# Reading side-chain substitutions in a minibinder against a ketosteroid isomerase-related protein

The target, a bacterial ketosteroid isomerase-related protein: MKSAAQEILESANAEMAAGNPEGFLAYCTDDIRWEMVGDTLLVGKAAVLAWAKRTYAVAPPQFTADLWIVEHDWLAVHGEITVQDPERGPVHSKYCDLWRIRDGKLAELRAFAIEVA

The starting design, a 75-residue minibinder: DPERTEELFDKFHKANNKAVREARSGKMTEEEKKETFAEAEKLAQEFMDAAGDGAPYDKKIVRAAIRYLEKLLFN

The two are predicted to dock like this:
């Protein structure tokens, strides 16, 4: 049985996988905090949208979620992601995303991604 | 004109995302592949024309997207 938090993120992720970041952001709070840990922090839907449009501009990302941990209003999701980079071609990473839910919406992301061979 | 260039980038991006999804489905006929690629190329060219000497990174993206889509459709 899936938690409501997992269902929300799965629905949002389906939009991103379909190449629809606007649809993803409909599941987010207006003040969404999107941290790429060790790199940068994006705040607000406009900042995230601009980033997603450029980062996934070659093709929608292809990703899996193979482990889900839910504790109160936090989720941890582990998986693999491939992003088509305009200079490097396919970039394969393993990721662990920490999400926080607020009022039934995605409010915070702390993304840990490590490239793998 | 930066606003027009951005609008055309968004137009290309949406068309390219749809094309990639369809290509990944494995259900396109050869005629559909040719038509889809021609439309993507047309929109890419419209963006390139509007960008002129500007938007070098976005131009790199659009060129890479066309190469990737071509590979998906025609290998």
């Amino acid at each position: 049985m899936k938690s409501a938090a997992q269902e929300i993120l799965e629905s949002a992720n389906a939009e991103m996988a379909a190449g629809n970041p606007e649809g993803f952001l409909a599941y987010c709070t207006d003040d969404i905090r999107w941290e790429m840990v060790g790199d940068t922090l994006l705040v607000g839907k406009a900042a995230v949208l601009a980033w997603a449009k450029r980062t996934y501009a070659v093709a929608p990302p292809q990703f899996t979620a193979d482990l889900w941990i839910v504790e109160h209003d936090w989720l941890a999701v582990h998986g693999e992601i491939t992003v088509q980079d305009p200079e490097r071609g396919p970039v394969h990473s393993k990721y662990c995303d920490l999400w926080r839910i607020r009022d039934g919406k995605l409010a915070e992301l702390r993304a840990f991604a490590i490239e793998v061979a | 004109d930066p606003e027009r260039t951005e609008e055309l980038f968004d137009k290309f991006h949406k068309a390219n995302n749809k094309a990639v999804r369809e290509a990944r489905s494995g259900k396109m006929t050869e005629e559909e592949k040719k038509e889809t690629f021609a439309e993507a190329e047309k929109l890419a060219q419209e963006f390139m024309d509007a960008a002129g000497d500007g938007a070098p990174y976005d131009k790199k993206i659009v060129r890479a997207a066309i190469r990737y889509l071509e590979k998906l459709l025609f290998n």

The site centres on a target loop, A57 to P60, which offers small nonpolar side chains and exposed backbone. Around it lie the target's A18 and G19, the basic helix residues K53 and R54, the strand residues Q62 and Q84, and another loop carrying P86 and E87.

The binder meets this surface with helices 1 and 3. Helix 1 runs from the target's basic residues along the central loop to Q62, while helix 3 lies against that loop and target P86. Structures and outcomes here are computed rather than measured, reflecting how a prediction model judges each interface. Each mutant is made from, and compared with, the best design so far, called the working design.

## 1. R21E

Binder R21, on helix 1, rests against target A18. Replacing it with glutamate reverses the charge.

The modelled interface is essentially unchanged, and R21 stays. E21 still touches target A18. Elsewhere, binder H13 meets target P21, binder A65 meets target V58, and binder D10 comes close to the similarly charged target E22. The contact with A18 probably depends little on charge, since either side chain can lay its methylene groups against an alanine.

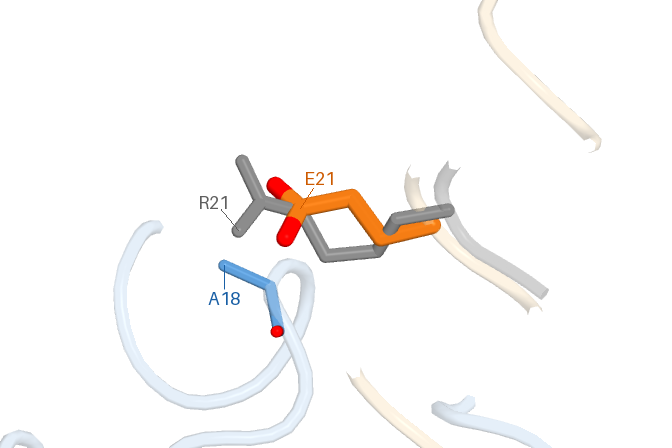
R21E beside target A18, with the old side chain in gray, the new one in orange and the target in blue. These views use one predicted model apiece and draw its polar contacts as dashes; the text counts only contacts that most of the models share.

## 2. N17Q

Binder N17, on helix 1, sits against target G19 and P60 and hydrogen bonds to the G19 backbone. Glutamine carries the same amide on a side chain one methylene longer.

The modelled interface improves, and N17Q enters the working design. Q17 still touches G19 and P60, but its hydrogen bonding moves to the backbone of target Y56 and A57. Binder D10 also ends up near target E22. The likely gain is reach: the longer side chain can span this space and place a polar tip beside the exposed backbone.

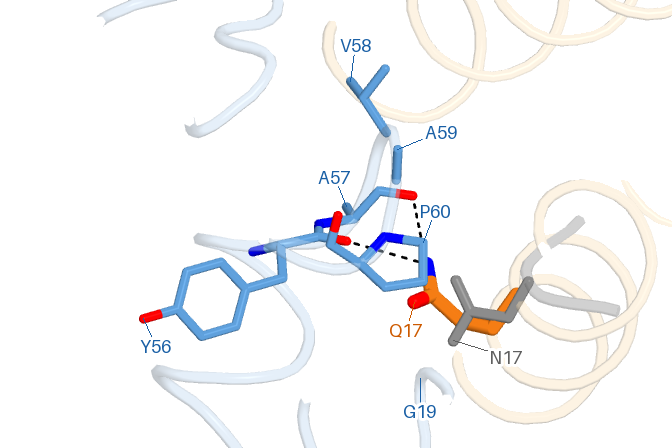
N17Q with target G19 and the stretch from Y56 to P60.

## 3. K60R

On helix 3, binder K60 lies along target E87 and forms a salt bridge with it. Arginine keeps the positive charge but spreads it over a broader group.

No real change follows in the modelled interface, so the working design keeps K60. R60 preserves the salt bridge, though it loses the close packing with E87. Either basic residue appears able to serve this acidic partner.

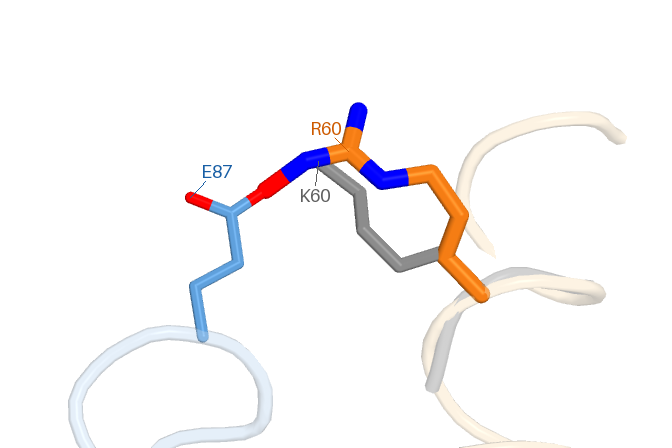
K60R next to target E87.

## 4. Q17W

Binder Q17 touches target G19 and P60 and hydrogen bonds to the backbone of Y56 and A57. This substitution puts a large, rigid indole in its place.

The modelled interface deteriorates sharply, and Q17 is retained. W17 actually touches a wider area, covering target M16, G19, P21, Y56, A59 and P60, and it still hydrogen bonds to the Y56 backbone. Those contacts do not explain the loss. One possibility is that a bulky, mostly nonpolar ring is hard to accommodate where a slim polar side chain fits. Touching more of the target does not guarantee a better prediction.

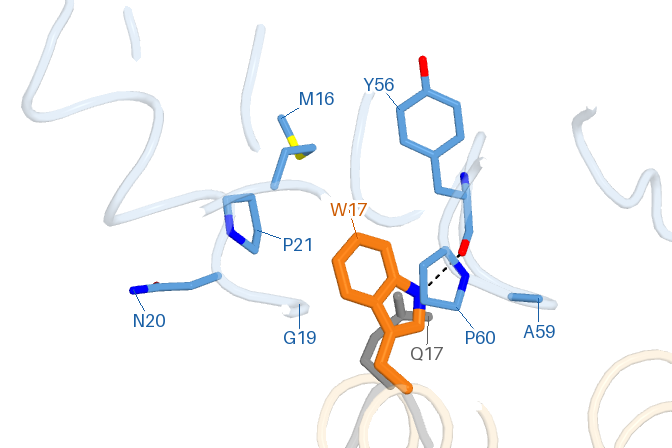
Q17W among target M16, G19, N20, P21, Y56, A59 and P60.

## 5. A65I

Binder A65, on helix 3, sets its methyl group against target V58. Isoleucine adds hydrophobic bulk and a branch close to the backbone.

The result is a large deterioration in the modelled interface, and the substitution is dropped. The binder can no longer be placed on the target with confidence, so there are no new contacts to interpret. A reasonable guess is that helix 3 passes too close to the target loop to leave room for isoleucine.

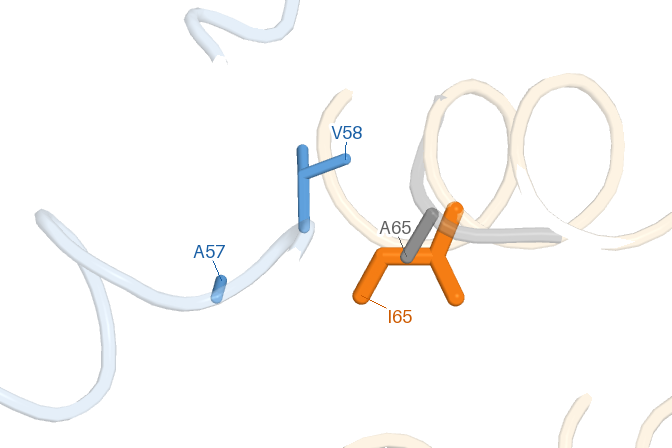
A65I with target A57 and V58.

## 6. A65S

The same binder alanine, in contact with target V58, now becomes serine, which is similar in size but polar.

The modelled interface holds about level, and A65 remains. S65 only grazes target A57 and V58. On helix 1, binder H13 picks up target A57, binder E6 and F9 lose their contacts with target R54, and binder D10 is no longer close to target E22. These shifts may offset one another. Read alongside A65I, this mutant suggests that size matters more than polarity at position 65.

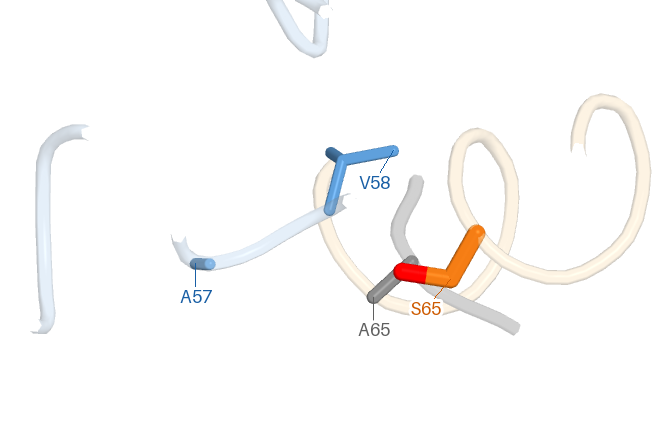
A65S with target A57 and V58.

## 7. Y68K

Binder Y68, farther along helix 3, covers target V58, A59 and Q84. Lysine exchanges its aromatic ring for a flexible chain with a charged end.

Here the modelled interface deteriorates badly, so Y68 is kept. K68 still reaches V58 and Q84 but no longer touches A59, and it finds no salt bridge on the target. The flat ring probably covers this largely nonpolar patch in a way that a narrow chain cannot. Bringing an unpaired charge to the patch may add to the cost.

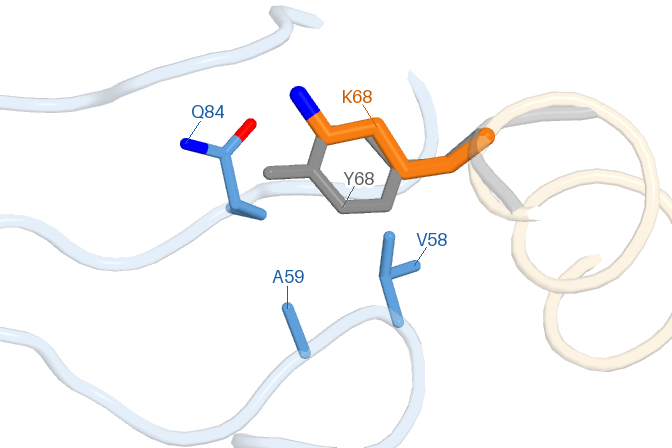
Y68K beside target V58, A59 and Q84.

## 8. H13Y

In the working design, binder H13 on helix 1 contacts target P21 and K53. Tyrosine offers a larger ring tipped with a hydroxyl.

This substitution improves the modelled interface and is carried forward with N17Q. Y13 keeps P21 and K53, adds packing against target A57, and hydrogen bonds to the backbone of target G19. Its length seems to let it link the G19 region with the central loop. Histidine also touches A57 in some earlier models, so the backbone hydrogen bond is the more distinctive addition.

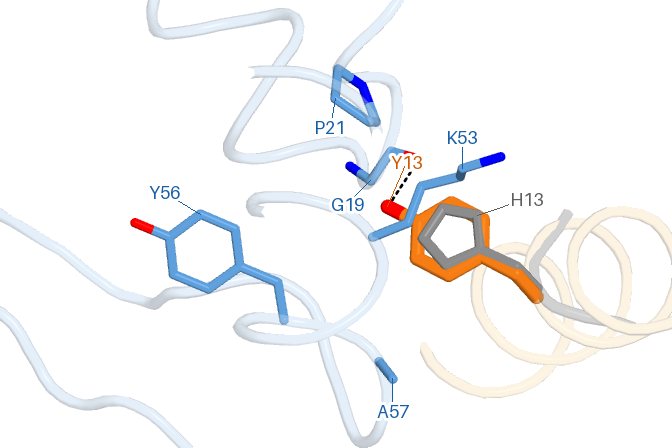
H13Y among target G19, P21, K53, Y56 and A57.

## 9. F9I

Binder F9, a helical turn before Y13, leans on target K53 and R54. Isoleucine is also hydrophobic, but shorter and branched.

The modelled interface deteriorates, leaving F9 in place. I9 makes no consistent contact with the target. Binder E6 also loses its salt bridges to K53 and R54, and binder D10 is no longer near target E22. Lysine and arginine have long hydrocarbon stems that pack well against rings, and phenylalanine plausibly uses these to hold this end of helix 1 where E6 can pair.

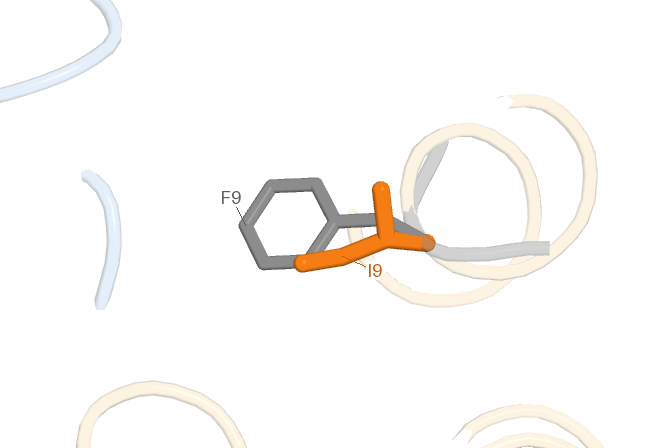
F9I, with the old binder overlaid on the new pose and no target residue near enough to draw.

## 10. V20A

Binder V20, on helix 1, nestles against target A59 and P60. Alanine trims it to a single methyl group.

With this mutant the modelled interface deteriorates, and V20 stays. A20 has no stable contact with the target, and the losses extend a turn in each direction. Binder N16 gives up its hydrogen bond to the target V58 backbone, while binder R24 loses both packing and hydrogen bonding with target Q62. Valine likely acts as a small hydrophobic anchor that keeps its polar neighbours aligned.

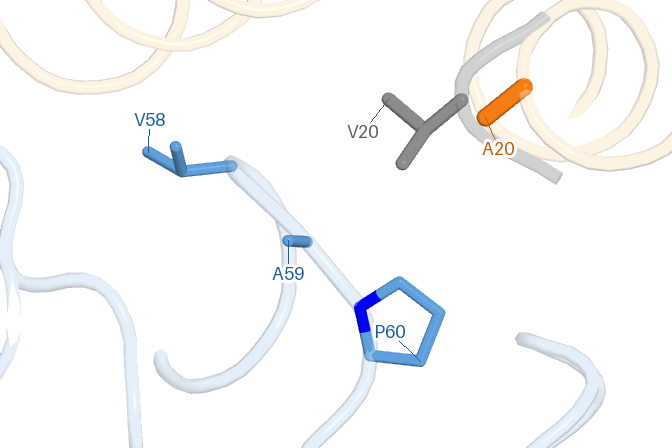
V20A facing target V58, A59 and P60.

## 11. Q17L

Binder Q17 lies against target G19 and P60, with its amide bonded to the backbone of Y56 and A57. Leucine has roughly similar bulk and no polar group.

The modelled interface deteriorates, and the working design keeps glutamine. L17 contacts target G19, A59 and P60, but the backbone hydrogen bonds disappear, as does the one from binder Y13 to G19. A nonpolar side chain may shield the target backbone from water while offering no polar partner in return.

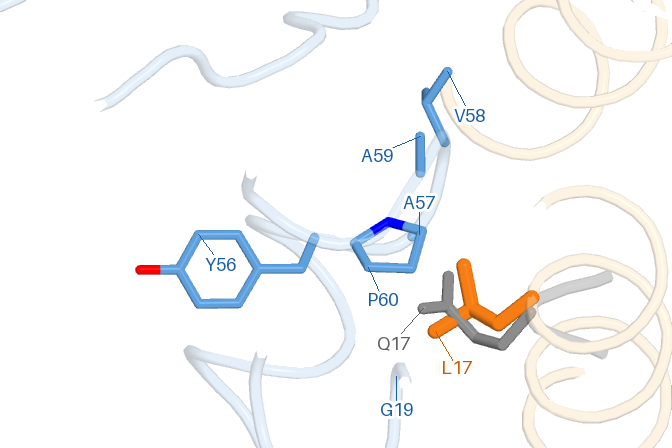
Q17L with target G19 and Y56 through P60.

## 12. D10L

Binder D10, on helix 1, forms a salt bridge with target K53 while sitting near the negatively charged target E22. Leucine removes the attraction and the possible repulsion together.

A severe deterioration of the modelled interface follows, so D10 is retained. The prediction gives no reliable placement for this mutant, which leaves the cause uncertain. Pairing with K53 may be worth more than any relief from E22, and leucine is probably poorly suited to a spot between charged side chains.

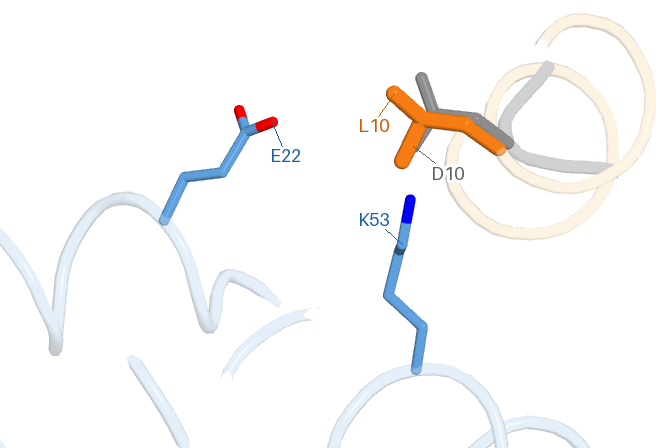
D10L overlaid on the earlier design's pose, with target E22 and K53.

## 13. I61L

Binder I61, on helix 3, touches target R54 and P86 in the working design. Leucine has the same atoms, with the branch one carbon farther from the backbone.

The modelled interface improves, and I61L joins N17Q and H13Y. L61 keeps R54 and P86 and also reaches target A57, a contact that isoleucine makes in the starting design but lacks by this stage. Leucine's shape probably fits the space better, and its greater preference for helices may also help.

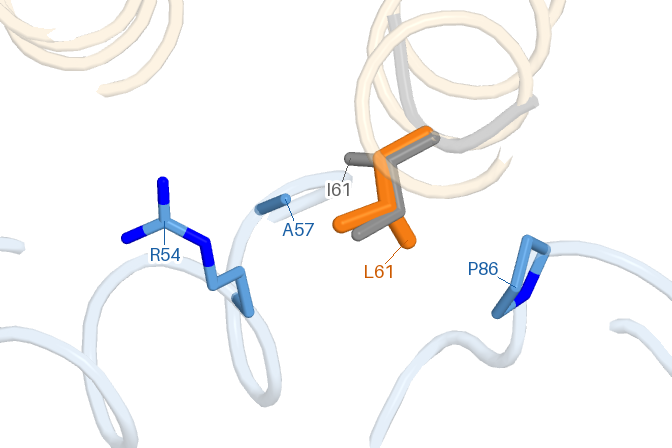
I61L among target R54, A57 and P86.

## 14. P2A

Binder P2 sits at the start of helix 1 and has no persistent contact with the target. Alanine removes the ring that constrains its backbone.

The modelled interface stays much as it is, and P2 remains. A2 does not engage the target either. Both residues are generally comfortable at the beginning of a helix, so a swap away from the site presumably has little to act on.

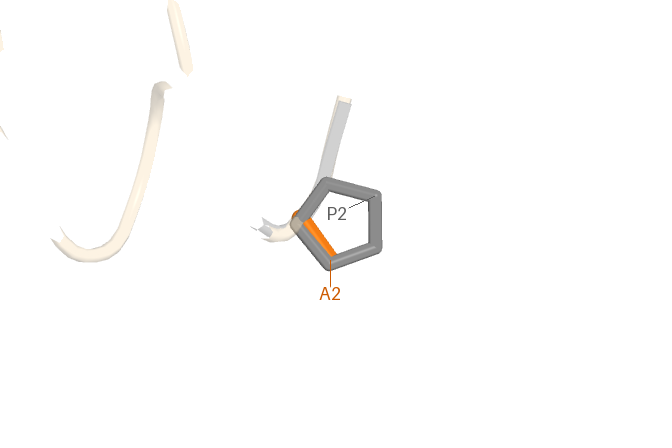
P2A, with no target residue near enough to draw.

## 15. Q17E

Binder Q17 now touches target G19 and P60 and hydrogen bonds to the Y56 backbone. Glutamate has nearly the same shape, with a carboxylate replacing the amide.

There is little difference in the modelled interface, and Q17 stays. E17 contacts target G19, A59 and P60 without the hydrogen bond to Y56. That particular bond therefore looks dispensable. What glutamine and glutamate share, a flexible chain of the same length with a polar end, is more likely what suits this position.

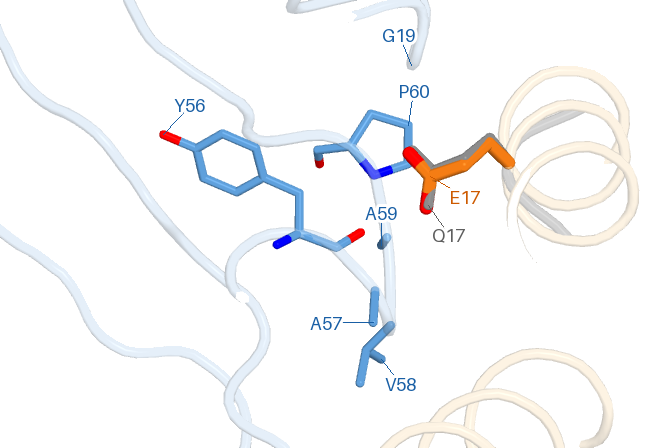
Q17E with target G19 and Y56 through P60.

## 16. Q17L

Leucine again replaces binder Q17, this time with L61 present. The outgoing glutamine contacts target G19 and P60 and bonds to the Y56 backbone.

Once more the modelled interface deteriorates, and glutamine is kept. L17 touches target G19, A59 and P60, just as E17 does, so the contacts alone cannot separate their outcomes. The comparison points to leucine's nonpolar, branched end as the likely problem.

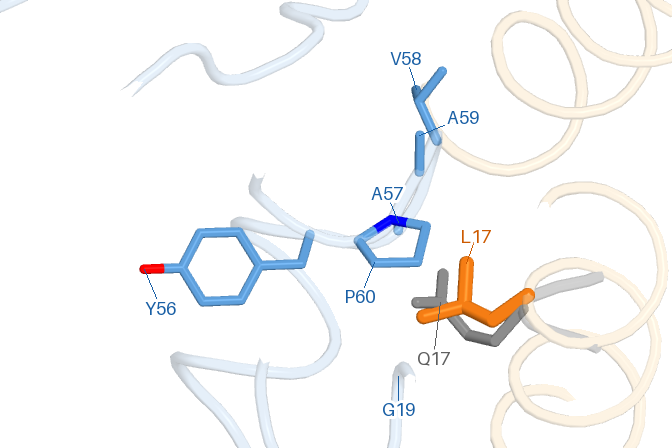
Q17L beside target G19, Y56, A57, V58, A59 and P60.

## The resulting design and what the target wants

The best design overall carries H13Y, N17Q and I61L: DPERTEELFDKFYKANQKAVREARSGKMTEEEKKETFAEAEKLAQEFMDAAGDGAPYDKKLVRAAIRYLEKLLFN

Its modelled interface is greatly improved over the start and is predicted with confidence.

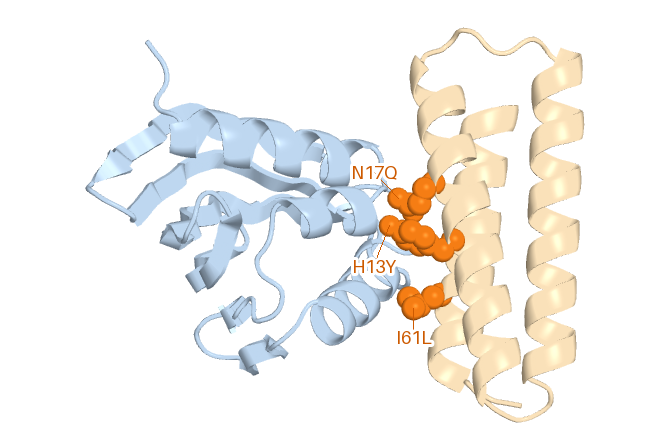
The whole final complex, with the target in pale blue, the binder in pale orange and the side chains that differ from the start as orange spheres.

On binder helix 1, the predictions favor side chains that can reach the target's exposed backbone. Tyrosine at 13 combines ring packing with a hydrogen bond to target G19, and position 17 does best with a polar residue of glutamine's length. Valine at 20 sits on target A59 and P60 and appears to support the hydrogen bonds of binder N16 and R24. Against target K53 and R54, the favored arrangement is an aromatic ring at binder position 9 and an acid at 10. Binder E6 and D58 add salt bridges there, and binder K14 pairs with target E22, though none of these is tested by substitution.

On helix 3, the predictions favor close shape matching: leucine at 61 against target R54, A57 and P86, a small residue at 65 beside target V58, and tyrosine at 68 over target V58, A59 and Q84. There is some freedom at binder positions 2 and 21, and binder position 60 accepts lysine or arginine opposite target E87.

The changes to avoid are shortening the hydrophobic side chains at binder positions 9 and 20, trading the ring at 68 for a charged chain, adding bulk at 65, and putting hydrophobic residues at 10 or 17.